The binder covers a patch of an SMI1/KNR4 family protein from Bacteroidota where short helices, strands and loops meet. Aromatic and aliphatic side chains make up much of this surface, interspersed with acidic and basic ones. The binder is a helical miniprotein of 68 residues.

Target sequence: MWFKKNDIDIKQIERVEQKLNIQLPSFFVDFYIKKEKLIRKFKKLSNDEDYITLTTDFNWMIEFNRDFHKLPRTEGLCKNKICIGTDGCGNDSFISLDGNDFRVFKIDHEIANDLIDKESGDFMWEDDRMGTYDSLEHYLEEEIKSLKEFRN

Starting binder: MSPIEEFASSSRYGLIVMLAAEVFEASIEEIARGEAGPEERRKLEREARISLELMIELIEREHRERAR

Folding the sequences together gives this model.
Amino acid sequence: MWFKKNDIDIKQIERVEQKLNIQLPSFFVDFYIKKEKLIRKFKKLSNDEDYITLTTDFNWMIEFNRDFHKLPRTEGLCKNKICIGTDGCGNDSFISLDGNDFRVFKIDHEIANDLIDKESGDFMWEDDRMGTYDSLEHYLEEEIKSLKEFRN
Amino acid sequence: MSPIEEFASSSRYGLIVMLAAEVFEASIEEIARGEAGPEERRKLEREARISLELMIELIEREHRERAR
């Protein structure tokens, strides 16, 4: 028996669920299990930190989402969303905990306050200013494309 | 460009820090207006404290992580 040092262990994902008291959608968990090699290849090519784009630092994921819910006055904020990564430039990416919504939502800190709906206390997830991607795979593809354009 | 905005545009915690800064400022402005009763003033003071402590903790955490 052998194992790879950097393999993503399902226990790390289960720990996120326990620490945040949530159930992560199967499409998200399956993506890490089934596409781990793609995720790690992306991070090596981009020379990125573990938390960038799509995190493999699950302790950061726990801390960020726990700290996010410490904000006063915004108890309705992100009640059915969870942060899964950041670009390190103030744009943070979220998914819905609803297992039937596969989209990725990217929020720019510069406009985040303008995106809070006064009635619900949550972000306006359908607003055109939201950076929205159809899926985790689409999200990674667009980040790869952006990386190639930056290098040219 | 404020130091907080500059931090936020280069930090893994930038979104949280910006939102906390806005809560802090709004709470302090309401306290400064002097029209809040005792119960509301205590609530505003607690919210300002929580927001400020969160900002400080995240800024310090980012700097520790950068020092690695």

All structures and outcomes here come from computer prediction, not from experiment. Each candidate is made from the current lead, initially the starting binder, and compared with it. Edits always refer to binder residues.

## Candidate 1: E30Q

The binder's E30, in helix 2, forms a salt bridge with the target's R73. What happens when an amide replaces its charge?

Prediction: The edit is harmless but brings no gain, so the lead stands. Q30 only grazes R73, which suggests that this salt bridge is dispensable.

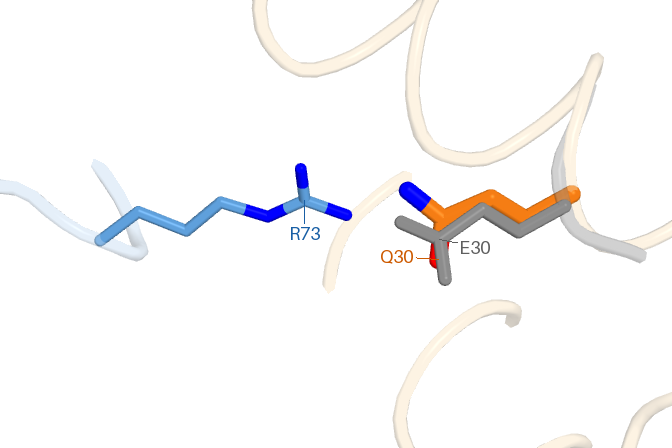
E30Q beside the target's R73, with the old side chain in gray, the new one in orange and target residues in blue. These views use one predicted model apiece and draw its polar contacts as dashes; the description keeps to bonds found in a majority of the models.

## Candidate 2: S10K+L15K

S10, in helix 1, brushes the target's G88 and C89, while L15, in helix 2, rests against its F68, D92, F94 and H109. How do lysines fare here?

Prediction: The candidate binds more weakly and is dropped. K10 finds no lasting partner, K15 retains only D92, and the binder's M18 and E22 lose their contacts. Charge in a largely hydrophobic site is a plausible cause, though neither edit is tested alone here.

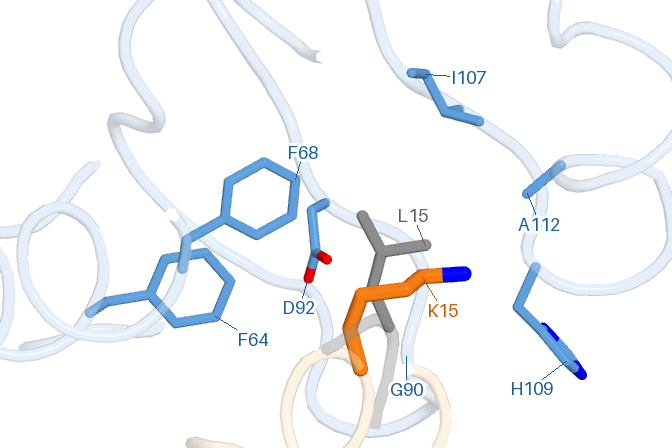
L15K among the target's F68, D92, I107 and H109.

## Candidate 3: I16E

I16, in helix 2, lies against the target's F64, D67, F68 and L71. What does an acidic side chain do there?

Prediction: Binding is about unchanged, and the lead stays. E16 still meets F64 and F68, presumably through its methylene groups, but sits near the target's like-charged D92. Gains elsewhere, including a backbone hydrogen bond from the binder's S11 to the target's G90, may offset the costs.

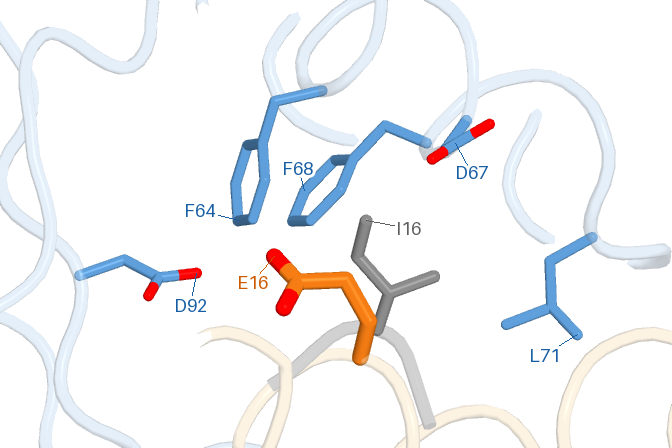
I16E with the target's F64, D67, F68, L71 and D92.

## Candidate 4: L15A

L15 reaches the target's F68, D92, F94 and H109. What follows from trimming it to a methyl group?

Prediction: The edit is very harmful and is discarded. A15 makes only glancing contact with the target's G90 and D92, and the binder's M18 loses H109. Leucine appears to fill a pocket that alanine leaves empty.

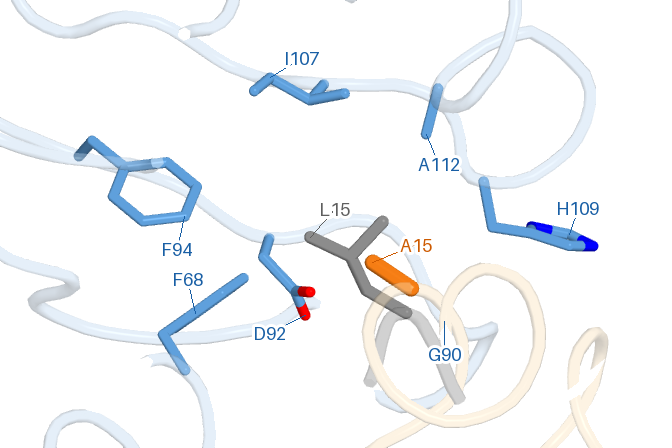
L15A amid the target's F68, G90, D92, F94 and H109.

## Candidate 5: E47F

E47, in helix 3, touches the target's P72 and R73 and forms a salt bridge with the latter. How does an aromatic ring compare?

Prediction: This candidate binds more tightly and becomes the current lead. F47 keeps contact with P72 and R73 without the salt bridge, and a flat ring may suit both proline and arginine. Distant changes could also contribute: the binder's L15 gains I107, and its M18 gains a backbone hydrogen bond to N113.

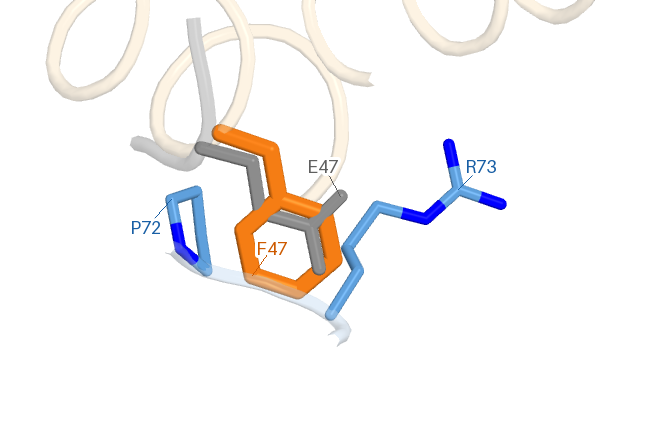
E47F next to the target's P72 and R73.

## Candidate 6: I16K

I16 sits among the target's F64, D67, F68 and L71. What does a positive charge do at this position?

Prediction: The edit is helpful and joins F47 in the lead. K16 still lies along F64, D67 and F68, and adds a salt bridge to D67 and a hydrogen bond to the backbone of F64. Lysine probably combines hydrophobic contact with a charge pairing that neither isoleucine nor glutamate can offer.

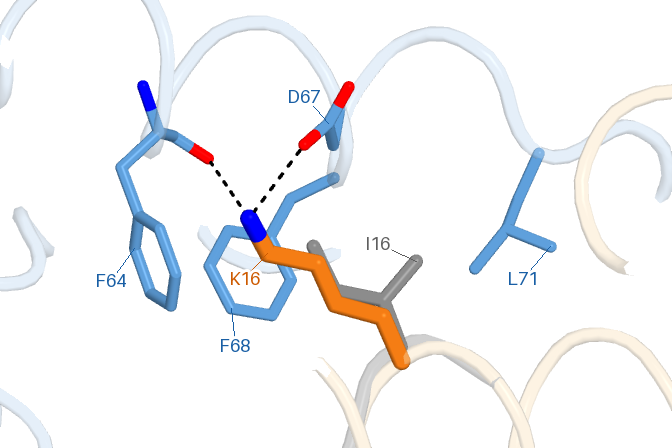
I16K with the target's F64, D67, F68 and L71.

## Candidate 7: F47E

F47 leans on the target's P72 and R73. With K16 in place, what does restoring glutamate do?

Prediction: There is little difference, and the lead keeps F47. E47 touches P72 and recovers its salt bridge with R73. Phenylalanine's earlier advantage thus seems to depend on the rest of the design, and the contacts do not show why.

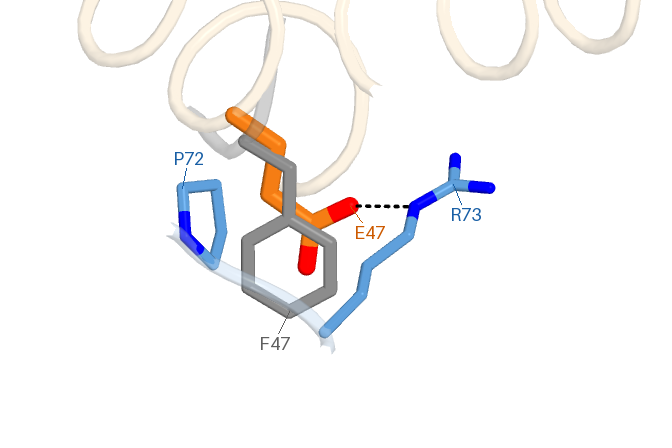
F47E beside the target's P72 and R73.

## Candidate 8: E22G

E22, in helix 2, rests against the target's N113. What if its side chain is removed?

Prediction: The removal is harmless, though no improvement, and E22 stays. G22 hardly reaches N113, while the binder's L15 regains F94. The glutamate contact probably contributes little.

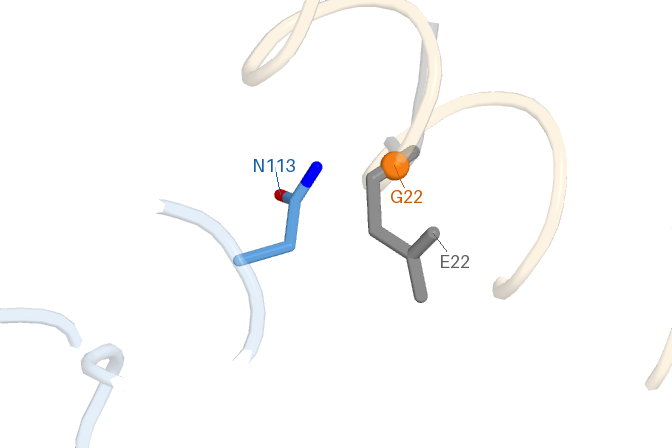
E22G near the target's N113.

## Candidate 9: V23Q+L54Y

V23, in helix 2, contacts the target's P72 and R73, and L54, in helix 3, contacts its K70 and L71. How do larger, more polar residues fare?

Prediction: The pair binds about as tightly as the lead and is not adopted. Q23 hydrogen-bonds to the backbone of P72, and Y54 to that of D67 while retaining K70 and L71. The binder's L19 loses L71 as its A20 gains it, so contacts may simply be traded.

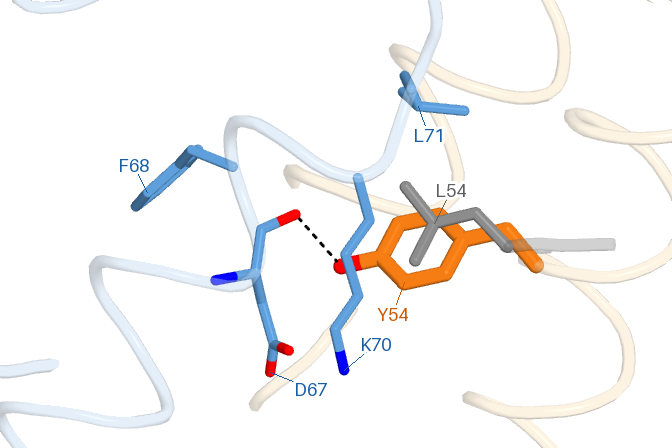
L54Y with the target's D67, F68, K70 and L71.

## Candidate 10: L15K

L15 now touches the target's F68, D92, I107, H109 and A112. What does lysine do here as a single edit?

Prediction: Binding is far weaker, and L15 stays. The binder can no longer be placed reliably on the target, so there are no new contacts to read. Together with the alanine result, this suggests that the pocket needs hydrophobic bulk, and that nearby D92 does not compensate for burying a charge.

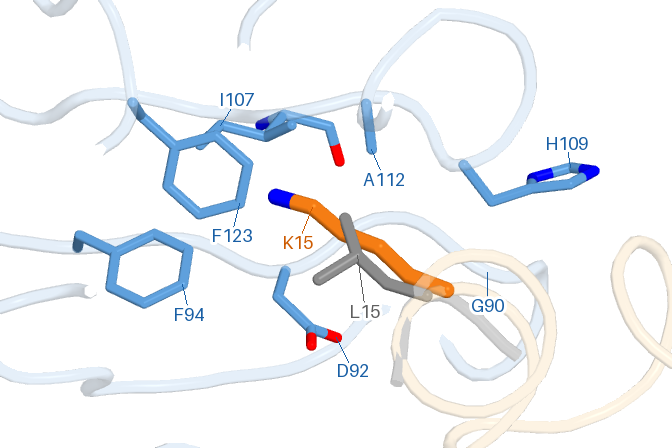
L15K, laid onto the earlier design's pose, near the target's D92, F94, I107, H109 and A112.

## Candidate 11: R12E+S27A

R12, in the loop before helix 2, touches the target's D50, I52 and T86, forming a salt bridge with D50. S27, in helix 2, hydrogen-bonds to the target's R73. What happens when one reverses charge and the other loses its hydroxyl?

Prediction: The combination is very harmful and is set aside. No trustworthy binding arrangement emerges. Repulsion from D50 or the missing bond to R73 could be responsible, but their effects cannot be separated.

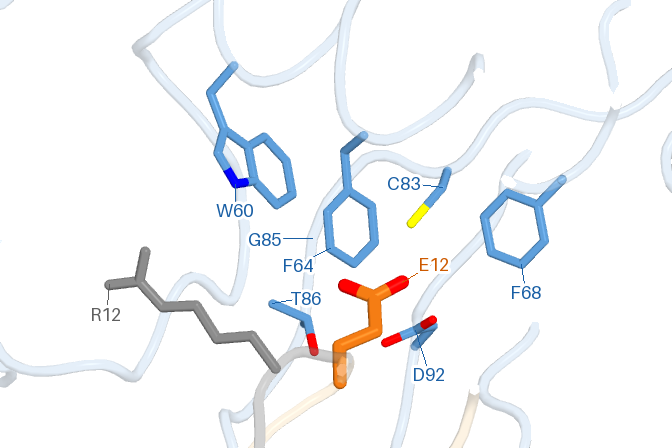
R12E, laid onto the earlier design's pose, with the target's W60, F64, T86 and D92.

## Candidate 12: V23Q+A26E

V23 lies against the target's P72 and R73, and A26, a turn further along helix 2, only skims R73. What do an amide and an acid do here?

Prediction: Binding is tighter, and both edits enter the lead. Q23 contacts L71 and R73 and hydrogen-bonds to T74 and the backbone of R73. E26 lies along R73 and forms a salt bridge with it. The pair appears to complement this loop's polar groups, though neither edit can be credited alone.

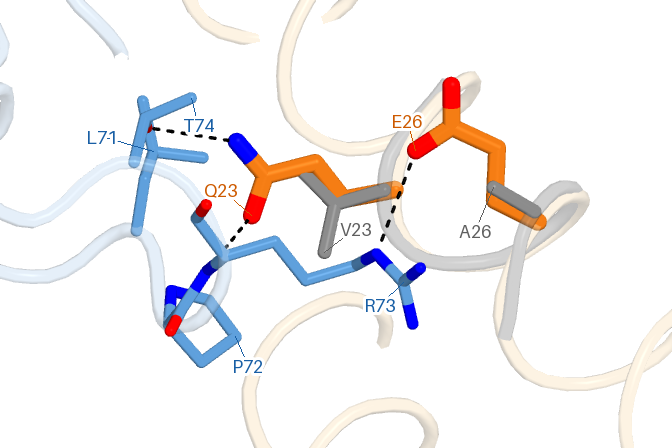
V23Q+A26E with the target's L71, P72, R73 and T74.

## Candidate 13: E30K

E30 still forms its salt bridge with the target's R73, now alongside E26. What does reversing its charge do?

Prediction: The candidate binds more weakly, so E30 remains. K30 has no stable target partner, and the binder loses the hydrogen bonds from Q23 to T74 and from S27 to R73. Since neutral glutamine was tolerated earlier, the likelier problem is positive charge near R73.

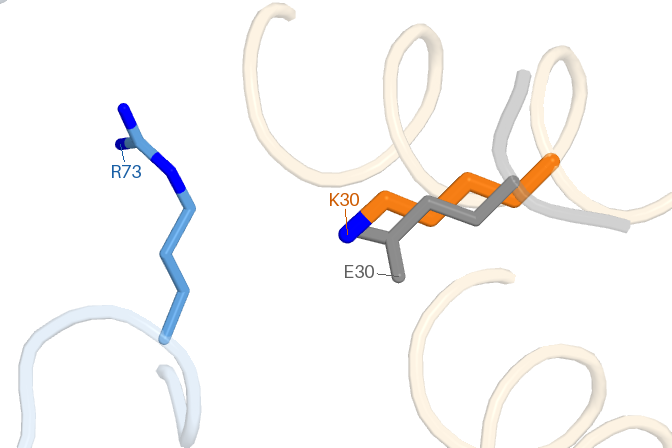
E30K beside the target's R73.

## Candidate 14: F47L

F47 spans the target's P72 and R73. How does a smaller hydrophobic side chain compare?

Prediction: Leucine is harmful and is not kept. L47 holds R73 but loses P72, and a new salt bridge from the binder's E26 to the target's K118 does not make up the difference. Phenylalanine and glutamate both reach P72, so that contact may matter more than hydrophobicity itself.

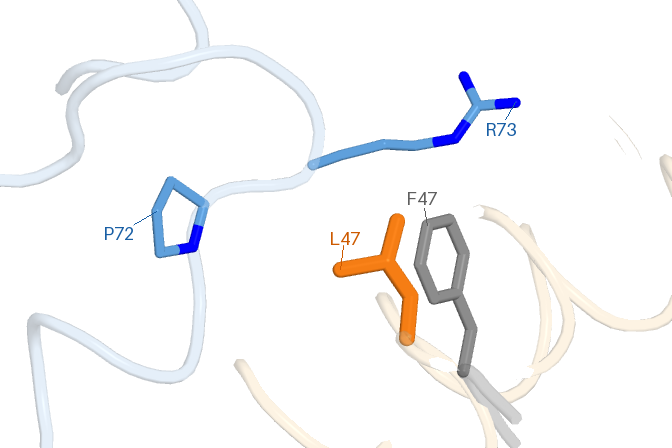
F47L next to the target's P72 and R73.

## Candidate 15: R12T

In the current lead, R12 rests against the target's Y51. What does a short, uncharged residue do in this binder loop?

Prediction: The edit is neutral, and the lead keeps R12. T12 touches the target's F64 instead. Arginine's length and charge seem unnecessary here, consistent with its shifting partners from one design to another.

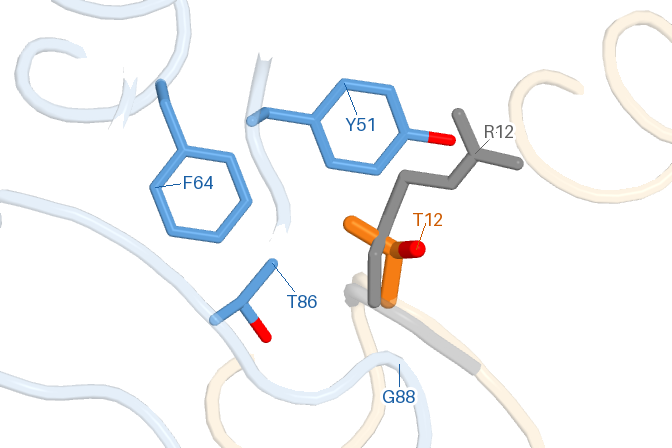
R12T among the target's Y51, F64, T86 and G88.

## Candidate 16: R12K+R61P

R12 contacts the target's Y51, while R61, in helix 3, forms a salt bridge with the target's D67 and sits near its like-charged K70. How do lysine and proline fare in their places?

Prediction: This candidate binds far more weakly and is dropped. Its position on the target becomes uncertain. Proline is the likelier cause, since it disrupts helices and removes the salt bridge, while position 12 tolerates threonine. Neither edit is tested alone, however.

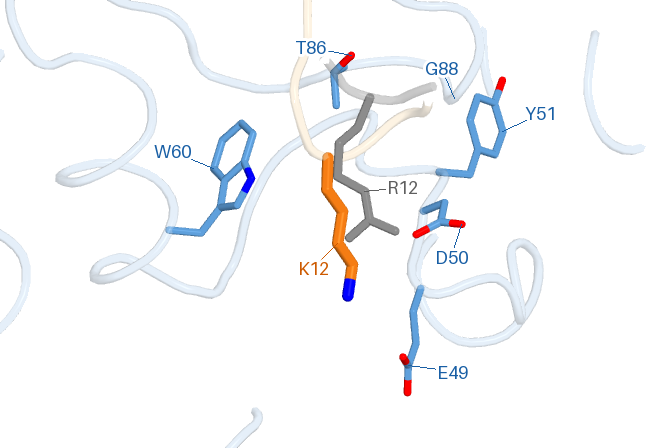
R12K with the target's E49, D50, Y51 and W60.

## Candidate 17: Q23Y

Q23 touches the target's L71 and R73 and hydrogen-bonds to T74 and the backbone of R73. What does tyrosine do in its place?

Prediction: Binding weakens, and Q23 is retained. Y23 lies against L71, P72 and T74 but makes neither hydrogen bond. Valine also lacked those bonds, so the ring's bulk may be an added difficulty.

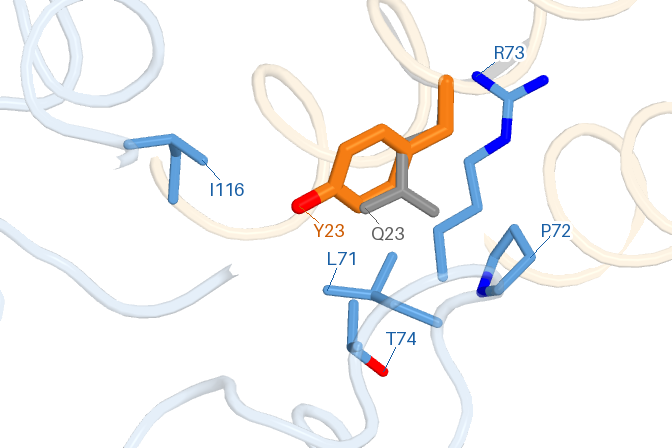
Q23Y with the target's L71, P72, R73 and T74.

## The resulting design

The best design overall is candidate 12, which carries I16K+V23Q+A26E+E47F. It has a confidently modelled interface and is predicted to bind far more tightly than the starting binder.

Final binder: MSPIEEFASSSRYGLKVMLAAEQFEESIEEIARGEAGPEERRKLERFARISLELMIELIEREHRERAR

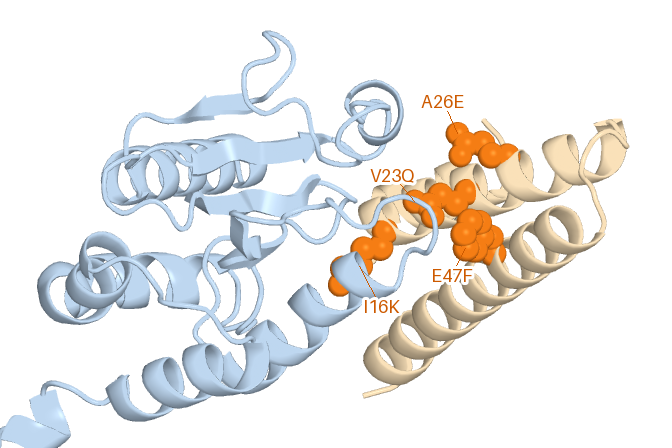
The whole final complex, with the target in pale blue, the binder in pale orange and side chains that differ from the start as orange spheres.

## What this target wants

The predictions favor a hydrophobic anchor in helix 2. The binder's L15 sits against the target's D92, I107, H109 and A112, and neither alanine nor lysine substitutes for it. Beside it, lysine is favored at position 16, lying along the target's F64 and F68 while pairing with D67. The binder's L19 and the backbone hydrogen bonds of A8 and S11 also contribute contacts, although these positions are untested.

Around the target's R73, the predictions favor glutamine at binder position 23 together with glutamate at 26, and an acidic or neutral polar residue at 30. Position 47 does best with a side chain that reaches both P72 and R73: phenylalanine, or in one setting glutamate equally well. Positions 12 and 22 look more forgiving, accepting threonine and glycine respectively.

The predictions argue against shrinking or charging position 15, and against tyrosine at 23, lysine at 30 and leucine at 47. They also disfavor R12E+S27A and R12K+R61P, with the blame within each pair unresolved.